The target is the mannitol-specific phosphotransferase enzyme IIA component of Mycoplasmopsis agassizii, possibly just one domain of it. The binding site is a helical face and its neighboring loops.

Target sequence: MIKLENIKINKNFKDKYEIFRVAEEDLINLNSVKKGYQQAMINRDKSVSVSLGNYLFLPHGEDGSQDLILKNEVLVYHLKDVISIGDNEIKVVVVLALKASNQMEYIEKIGIAFSDIDEVEKVMFDEQVTAQKIFDFLTQE

Starting binder, a 65-residue minibinder: MRRKGFSYRDYRFLKRFIHKIAPGMPNDEDFYRFAERLARRMERYRSDDDDDFTFSAEDFLEALR

In silico complex, binder last:
């Protein structure tokens, strides 16, 4: 489900709202979502923050937004410089545009991948980080 | 191989993760099924790689109650 070409290395964002805006733009360019998905992600994050700890920010749409998704895509932004969202520093953003049947299982896989903070730090703060290494980190099972 | 289960740091992360993701669950049964699936995947995944294994998925589910 994650594609190597959807992993972007060394991105910089000022705050979470820039992330939501850029993510919608990228998803629209992939023919994945309709305009409006940015607001769906904002609404979801307002309900309970998707800044999940262990350097992970996990934007996805609120429950009523599934009609905005034209096809499943996952975006990954690896940040050059961490940013603070809520009480957490963020190094990796995983954006989900997934139709409902598979979203929860995928969220579970992401949670497990990020559960070992030592491994997150080893992979994501390595000066030699690559899209392939991040892909391997996210798809190991 | 390694001992079964997951560490206290894994536990704390998963607890926060579940509470932040699961508020959208329609009922308590869905919440506990999600937590159970996550804990059991975590236990299977971690037991191959982790010497600091401290407790089981069942222990984790009890702590969530």
């Amino acid at each position: 489900m994650i594609k190597l070409e959807n992993i972007k290395i060394n991105k910089n964002f000022k705050d979470k709202y820039e992330i939501f805006r850029v993510a919608e733009e990228d998803l629209i360019n992939l023919n994945s979502v309709k305009k409006g998905y940015q607001q769906a992600m904002i609404n979801r994050d307002k309900s309970v923050s998707v800044s999940l700890g262990n350097y992970l920010f996990l934007p996805h749409g609120e429950d009523g937004s599934q009609d905005l998704i034209l096809k499943n895509e996952v975006l990954v932004y690896h940040l050059k410089d961490v940013i603070s969202i809520g009480d957490n520093e963020i190094k990796v953003v995983v954006v989900l545009a997934l139709k409902a049947s598979n979203q929860m299982e995928y969220i579970e896989k992401i949670g497990i991948a990020f559960s070992d903070i030592d491994e997150v730090e080893k992979v994501m703060f390595d000066e030699q980080v690559t899209a392939q290494k991040i892909f391997d980190f996210l798809t190991q099972e | 191989m390694r001992r079964k289960g997951f560490s206290y740091r894994d536990y704390r992360f998963l607890k926060r993760f579940i509470h932040k993701i699961a508020p959208g669950m329609p009922n308590d049964e869905d919440f506990y099924r999600f937590a159970e699936r996550l804990a059991r995947r975590m236990e299977r995944y971690r037991s191959d790689d982790d010497d600091d294994f401290t407790f089981s998925a069942e222990d984790f589910l009890e702590a969530l109650r």

On the target, the stretch from Met104 to Glu121 mixes nonpolar and charged side chains, while a loop supplies Val48, Leu52 and Gly53. All structures and effects here are computed predictions, not measurements. Each candidate mutates the current lead, initially the starting binder.

## Candidate 1

We begin with p.Phe13Pro + p.Leu38Gln + p.Tyr45His. Phe13, in the binder's first helix, packs against target Gly53, Asn54, Gly111, Phe114 and Ser115. In its second helix, Leu38 and Tyr45 both touch target Ile112.

In predicted binding, the advantage goes to the current lead. No reliable pose emerges. Proline may disrupt the helix, and the other mutations reduce nonpolar surface.

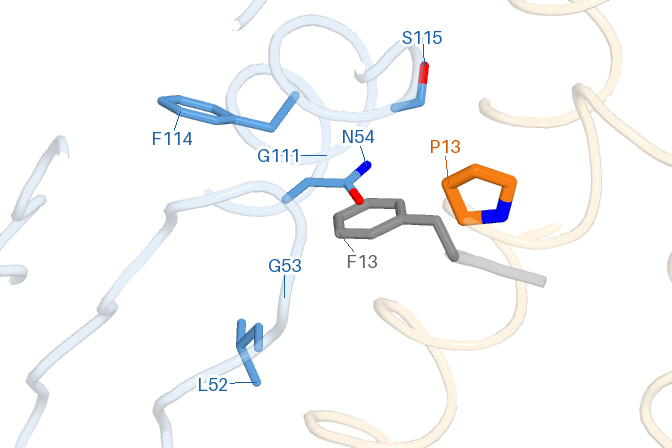
p.Phe13Pro near target Gly53, Gly111 and Phe114, with the old side chain gray, the new orange and target residues blue. Dashes in these pictures mark polar contacts in a single prediction; some don't hold up in repeat predictions, and the text doesn't count them.

## Candidate 2

The mutation p.Pro23Ala changes a binder loop residue resting on target Val48.

Predicted affinity rises above the current lead's, so Ala23 is carried forward. It still touches Val48, while binder Arg3 and Asp10 gain contact with target Ser115, and binder Phe6 with target Ile112. A more flexible loop may let the binder settle differently.

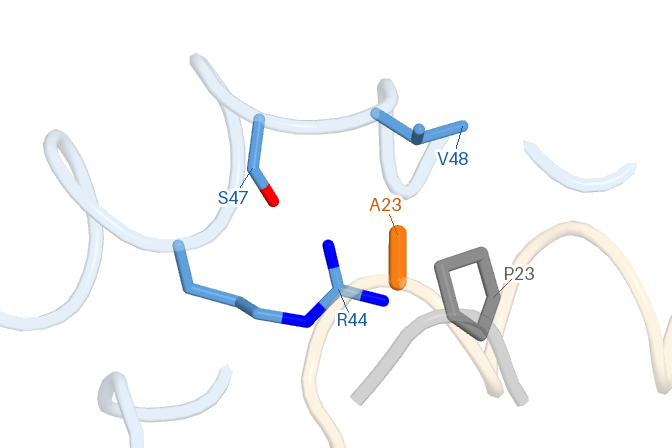
p.Pro23Ala beside target Arg44, Ser47 and Val48.

## Candidate 3

Next is p.Arg2Gly + p.Phe6Ile + p.Phe13Leu + p.Phe17Ile. Arg2 only grazes the target. Along the first helix, Phe6 meets target Ile112, Phe13 covers Gly53 and Phe114, and Phe17 contacts Leu52, Ile107 and Gly111.

Computed affinity comes out far behind the current lead's, with no dependable pose. Smaller aliphatic side chains probably cannot cover the surface as the rings do.

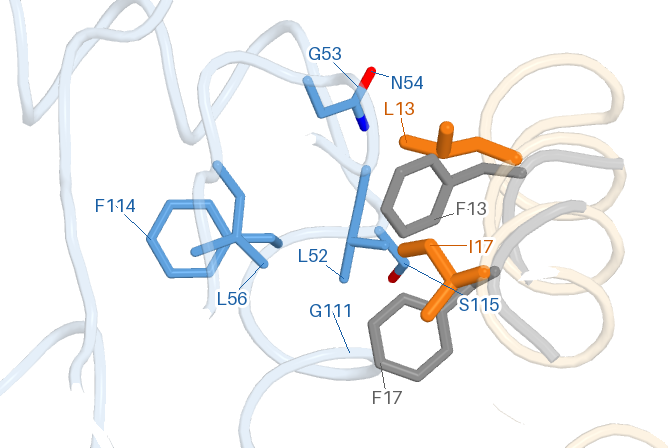
p.Phe13Leu and p.Phe17Ile with target Leu52, Gly111 and Phe114.

## Candidate 4

Consider p.Arg2Trp + p.Phe6Gln + p.Phe17Asn + p.Pro26Ile. Phe6 and Phe17 lie against target Ile112 and Ile107 respectively, while the loop residues Arg2 and Pro26 make little contact.

Modelled binding strongly favors the current lead, and the variant cannot be placed confidently. Polar amides are probably poor substitutes for rings on a nonpolar surface.

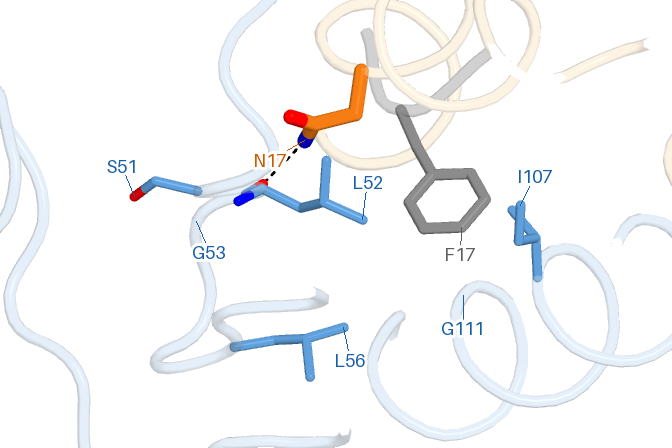
p.Phe17Asn among target Leu52, Ile107 and Gly111.

## Candidate 5

This candidate is p.Asp10Val + p.Arg16Asn + p.Tyr45Arg + p.Asp59Leu. Asp10 touches target Ser115, close to the like-charged Asp116, and Tyr45 contacts target Ile112 and Glu141. Arg16 and Asp59 have no stable partners.

Predicted affinity climbs far above the current lead's, and all four mutations are kept. Val10 and Arg45 retain the old packing, Asn16 hydrogen-bonds to the backbone of target Leu52, and Leu59 stays clear. Binder Arg2 and Arg3 gain salt bridges to target Asp118, and Arg2 to Asp116 too. Relief of charge repulsion plausibly helps, but no mutation is tested alone.

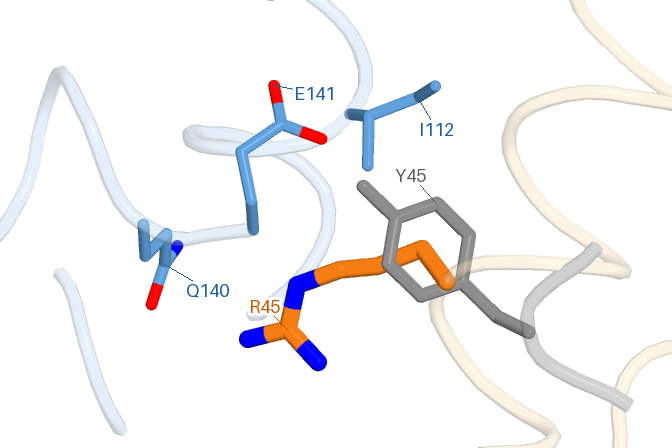
p.Tyr45Arg beside target Ile112 and Glu141.

## Candidate 6

Now take p.Arg2Ala + p.Phe17Asn + p.Arg37Ile + p.Arg46Leu. Arg2 pairs with target Asp116 and Asp118, and Arg37 with Glu108. Phe17 sits against target Leu52 and Ile107, while Arg46 brushes Asp116.

Against the current lead, expected affinity comes out far behind. The pose is uncertain, perhaps because salt bridges and aromatic packing are removed together.

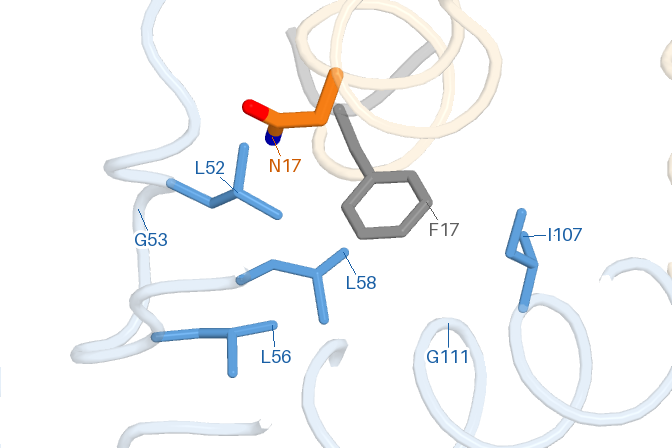
p.Phe17Asn with target Leu52, Leu56 and Ile107.

## Candidate 7

In p.Phe13Ser + p.Ala23Gly + p.Leu38Asp, the outgoing residues contact the target around Phe114, Val48 and Glu108 respectively.

The current lead has a large advantage in predicted binding, and no credible pose is found. Serine likely leaves a gap, while aspartate would put a negative charge beside target Glu108.

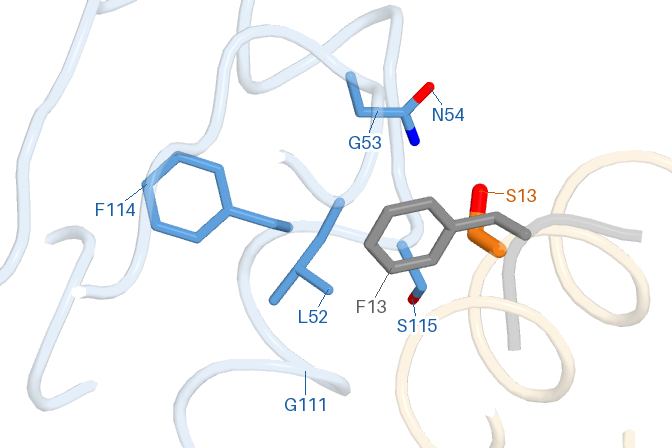
p.Phe13Ser, laid onto the earlier design's pose, near target Gly53, Gly111 and Phe114.

## Candidate 8

The set p.Phe34Met + p.Arg37Leu + p.Leu38Arg + p.Met42Phe changes the second helix. Phe34 touches target Met104 and Glu108, Arg37 forms a salt bridge with Glu108, Leu38 leans on it, and Met42 meets Ile112.

Modelled affinity sinks far below the current lead's, without a trustworthy pose. Moving the arginine one position along may break its salt bridge and put charge where packing is needed.

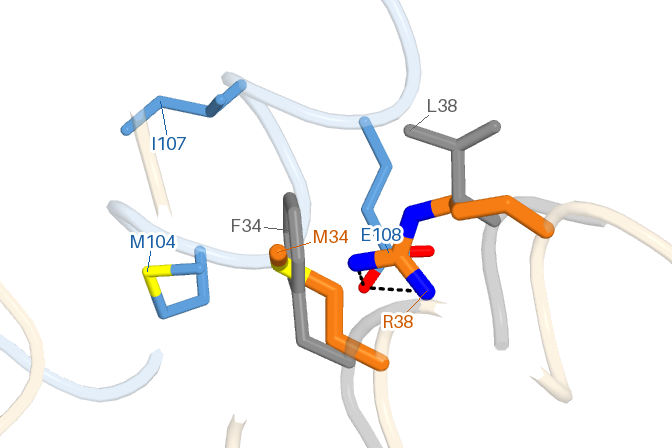
p.Phe34Met and p.Leu38Arg facing target Met104, Ile107 and Glu108.

## Candidate 9

Here we have p.Phe6Leu + p.Leu38Phe + p.Met42Phe. Phe6 now rests on target Asp116 and Asp118, Leu38 on Glu108, and Met42 on Ile112.

Predicted affinity comes out behind the current lead's. Phe38 additionally reaches target Gly111 and Ile112, and Phe42 reaches Ser115. However, Leu6 hardly meets the target, and binder Arg2 and Arg3 lose salt bridges. The extra packing apparently does not compensate.

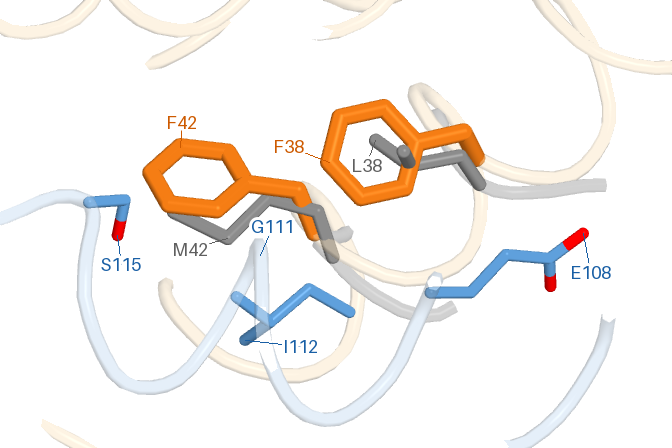
p.Leu38Phe and p.Met42Phe against target Glu108, Ile112 and Ser115.

## Candidate 10

The mutations are p.Lys20Ala + p.Ile21Val + p.Leu38Asn + p.Arg45Tyr. Lys20 packs on target Val48 and Leu52, with hydrogen bonds involving backbone to Arg44 and Ser51. Ile21 touches target Leu52 and Ile107, Leu38 meets Glu108, and Arg45 meets Ile112 and Glu141.

Computed binding heavily favors the current lead, and the variant's placement is unresolved. Shortening binder residues 20 and 21 may loosen their hold on the target loop.

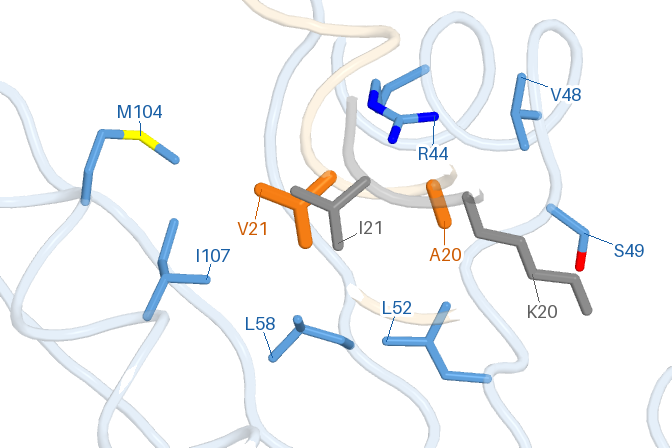
p.Lys20Ala and p.Ile21Val near target Val48, Leu52 and Ile107.

## Candidate 11

Next comes p.Ile21Leu + p.Phe34Ala + p.Arg41Tyr + p.Arg45Lys. Ile21 contacts target Leu52 and Ile107, and Phe34 contacts Met104 and Glu108. Arg41 forms salt bridges with target Glu105 and Glu108 and, like Arg45, touches Ile112.

Expected affinity drops far below the current lead's. Leu21 only skims the surface, Ala34 keeps just target Met104, Tyr41 keeps just Ile112, and Lys45 has no steady partner. Lost packing and charge pairing probably both contribute.

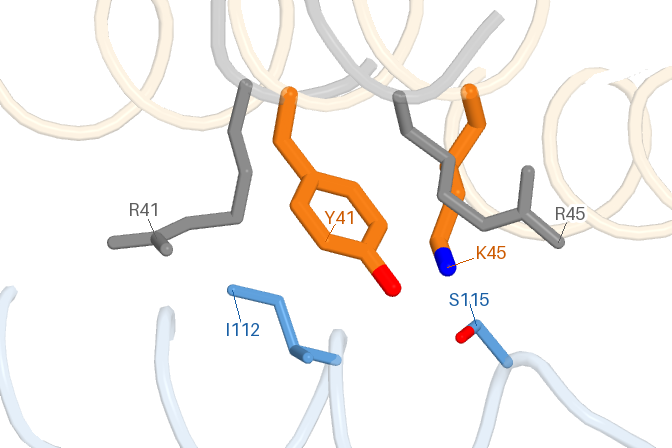
p.Arg41Tyr and p.Arg45Lys near target Ile112 and Ser115, with the old binder laid onto the new pose.

## Candidate 12

Consider p.Arg3Phe + p.Ile21Leu + p.Phe34Tyr + p.Arg41Glu. Arg3 pairs with target Asp118 and Glu121, and Arg41 with Glu105 and Glu108. Ile21 and Phe34 rest on target Ile107 and Met104 respectively.

Modelled affinity finishes far behind the current lead's, and no convincing pose appears. Glu41 would likely be repelled by the glutamates that arginine attracts.

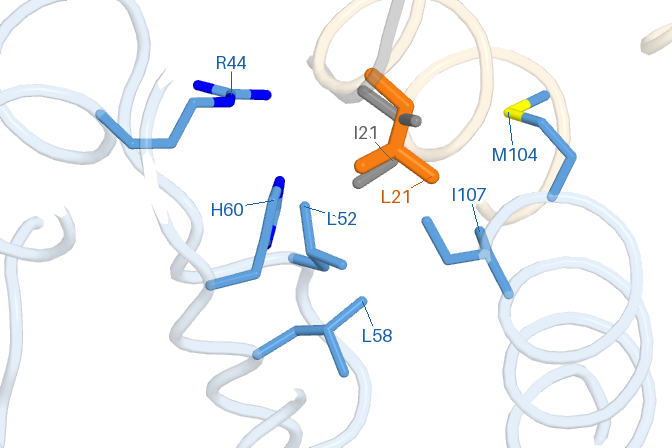
p.Ile21Leu among target Leu52, Leu58 and Ile107.

## Candidate 13

In p.Met42Ala + p.Arg46Tyr + p.Arg65Ala, Met42 starts out against target Ile112. Arg46, in the loop after the second helix, grazes target Asp116, and Arg65 has no lasting contact.

The advantage in predicted binding goes to the variant, which becomes the current lead. Tyr46 hydrogen-bonds to target Ser115 and the Asp116 backbone. Ala42 largely withdraws from target Ile112, while binder Leu14 and Leu38 pack onto it, and Ala65 stays clear. The hydrogen bonds, the repacking or both may be responsible.

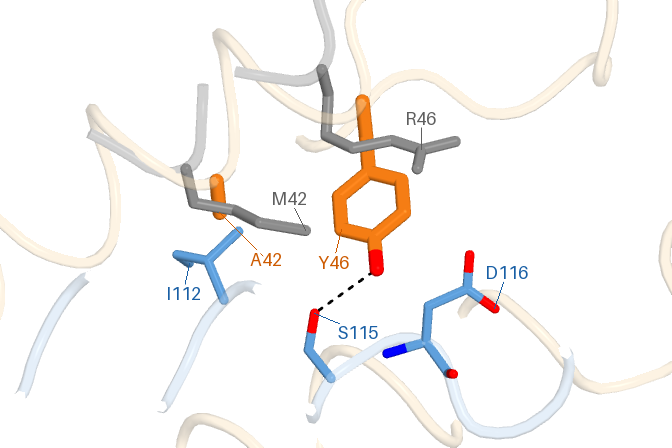
p.Arg46Tyr and p.Met42Ala beside target Ile112, Ser115 and Asp116.

## Candidate 14

Now take p.Phe17Tyr + p.Asp48Leu + p.Asp50Pro. Phe17 packs on target Leu52, Ile107 and Gly111, while the two loop aspartates make no steady contact.

Computed affinity falls below the current lead's. Tyr17 keeps the packing and adds hydrogen bonds to the backbone of target Ile107 and Gly111, and the new loop residues remain unengaged. These contacts do not explain the decline.

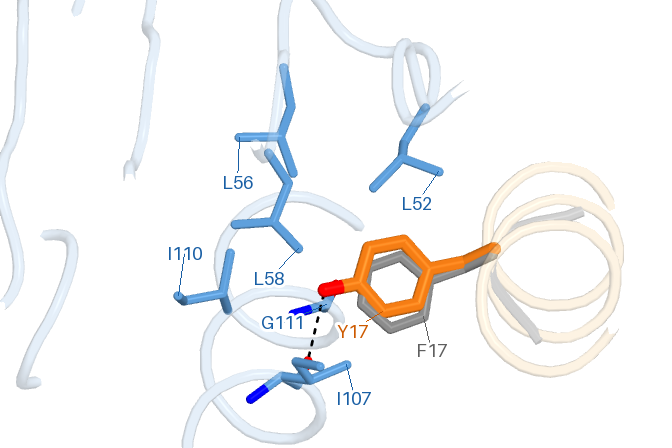
p.Phe17Tyr among target Leu52, Ile107 and Gly111.

## Candidate 15

This candidate is p.Arg2Tyr + p.Lys20Gln + p.Ile21Met + p.Tyr46Trp. Arg2 pairs with target Asp116 and Asp118, Lys20 and Ile21 flank Leu52, and Tyr46 hydrogen-bonds to Ser115 and Asp116.

Predicted affinity comes out far behind the current lead's. Gln20 and Met21 preserve the packing, and Trp46 still hydrogen-bonds to target Ser115. But Tyr2 disengages and binder Arg3 loses its salt bridges. Weaker charge pairing may matter, although binder Arg9 gains a bridge to target Asp116.

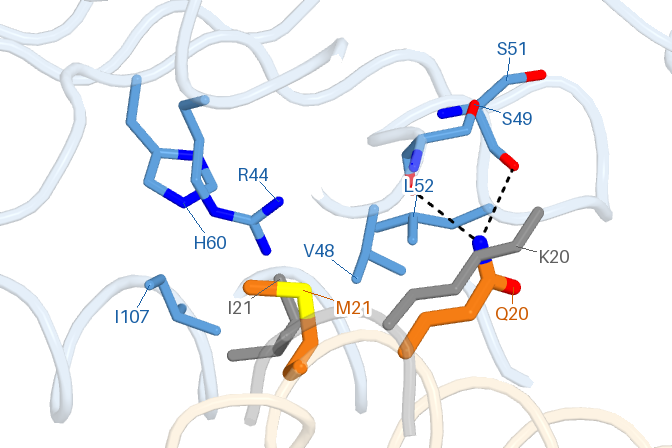
p.Lys20Gln and p.Ile21Met with target Val48, Ser51 and Leu52.

## Candidate 16

Here p.Phe17Tyr stands alone, adding a hydroxyl to the ring that contacts target Leu52, Ile107 and Gly111.

Modelled binding favors the current lead, so this mutation is itself unfavorable. Tyr17 again hydrogen-bonds to the target backbone, while binder Arg2 and Arg3 lose salt bridges. Burying the hydroxyl may cost more than its bonds repay, or may shift the binder.

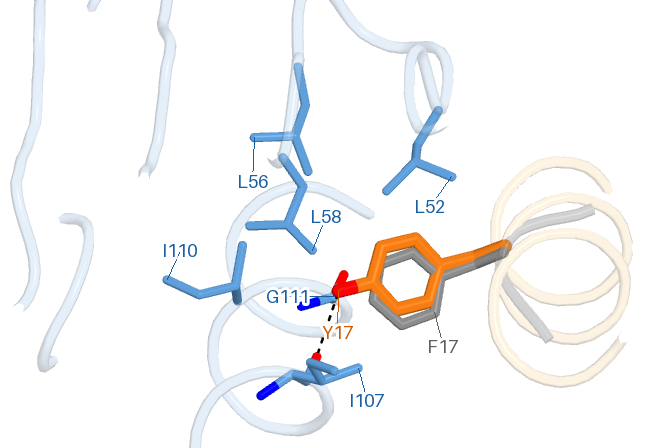
p.Phe17Tyr near target Leu56, Ile107 and Gly111.

## Candidate 17

The set is p.Phe6Leu + p.Phe17Leu + p.Leu38Met + p.Arg45Ile. Phe6 lies on target Asp116 and Asp118, and Phe17 on Leu52, Ile107 and Gly111. Leu38 and Arg45 touch target Ile112, with Arg45 also pairing with Asp116.

Expected affinity sinks far below the current lead's. Leu6 scarcely makes contact, Leu17 misses target Ile107, and Ile45 cannot form the salt bridge. These losses probably outweigh the contact Met38 adds with target Gly111.

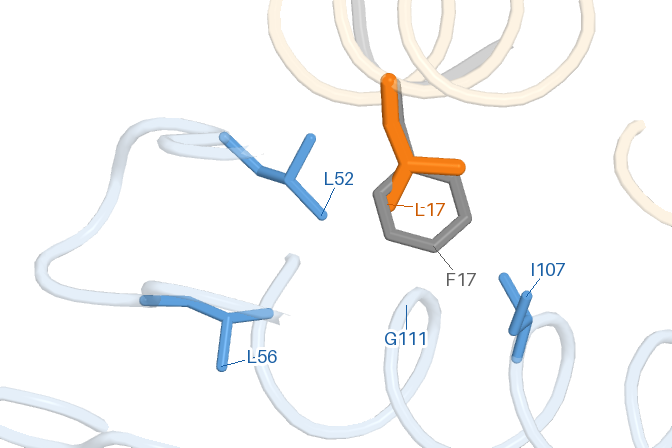
p.Phe17Leu with target Leu52, Ile107 and Gly111.

## What the target wants

The best design is candidate 13, predicted to bind far better than the start. It carries p.Asp10Val + p.Arg16Asn + p.Pro23Ala + p.Met42Ala + p.Tyr45Arg + p.Arg46Tyr + p.Asp59Leu + p.Arg65Ala.

Final sequence: MRRKGFSYRVYRFLKNFIHKIAAGMPNDEDFYRFAERLARRAERRYSDDDDDFTFSAELFLEALA

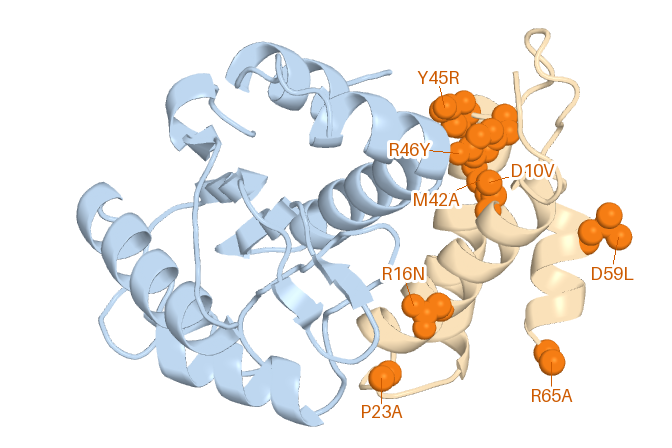
The final complex, target pale blue and binder pale orange, with side chains that differ from the start as orange spheres.

The predictions favor a nonpolar center, with binder Phe13, Phe17 and Ile21 covering the target around Leu52, Ile107, Gly111 and Phe114, and binder Leu14, Phe34 and Leu38 packing along the target helix. Around it they favor arginines at binder positions 2, 3, 37, 41 and 45, facing target Glu105, Glu108, Asp116, Asp118 and Glu121. At the edges, binder Asn16, Lys20 and Tyr46 supply hydrogen bonds, Phe6 adds packing, and alanine suits position 23.

The predictions argue against shrinking the central rings, making them polar, or placing acidic side chains near the target's carboxylates. Only p.Pro23Ala and p.Phe17Tyr are tested alone, so the other preferences are inferred from grouped mutations.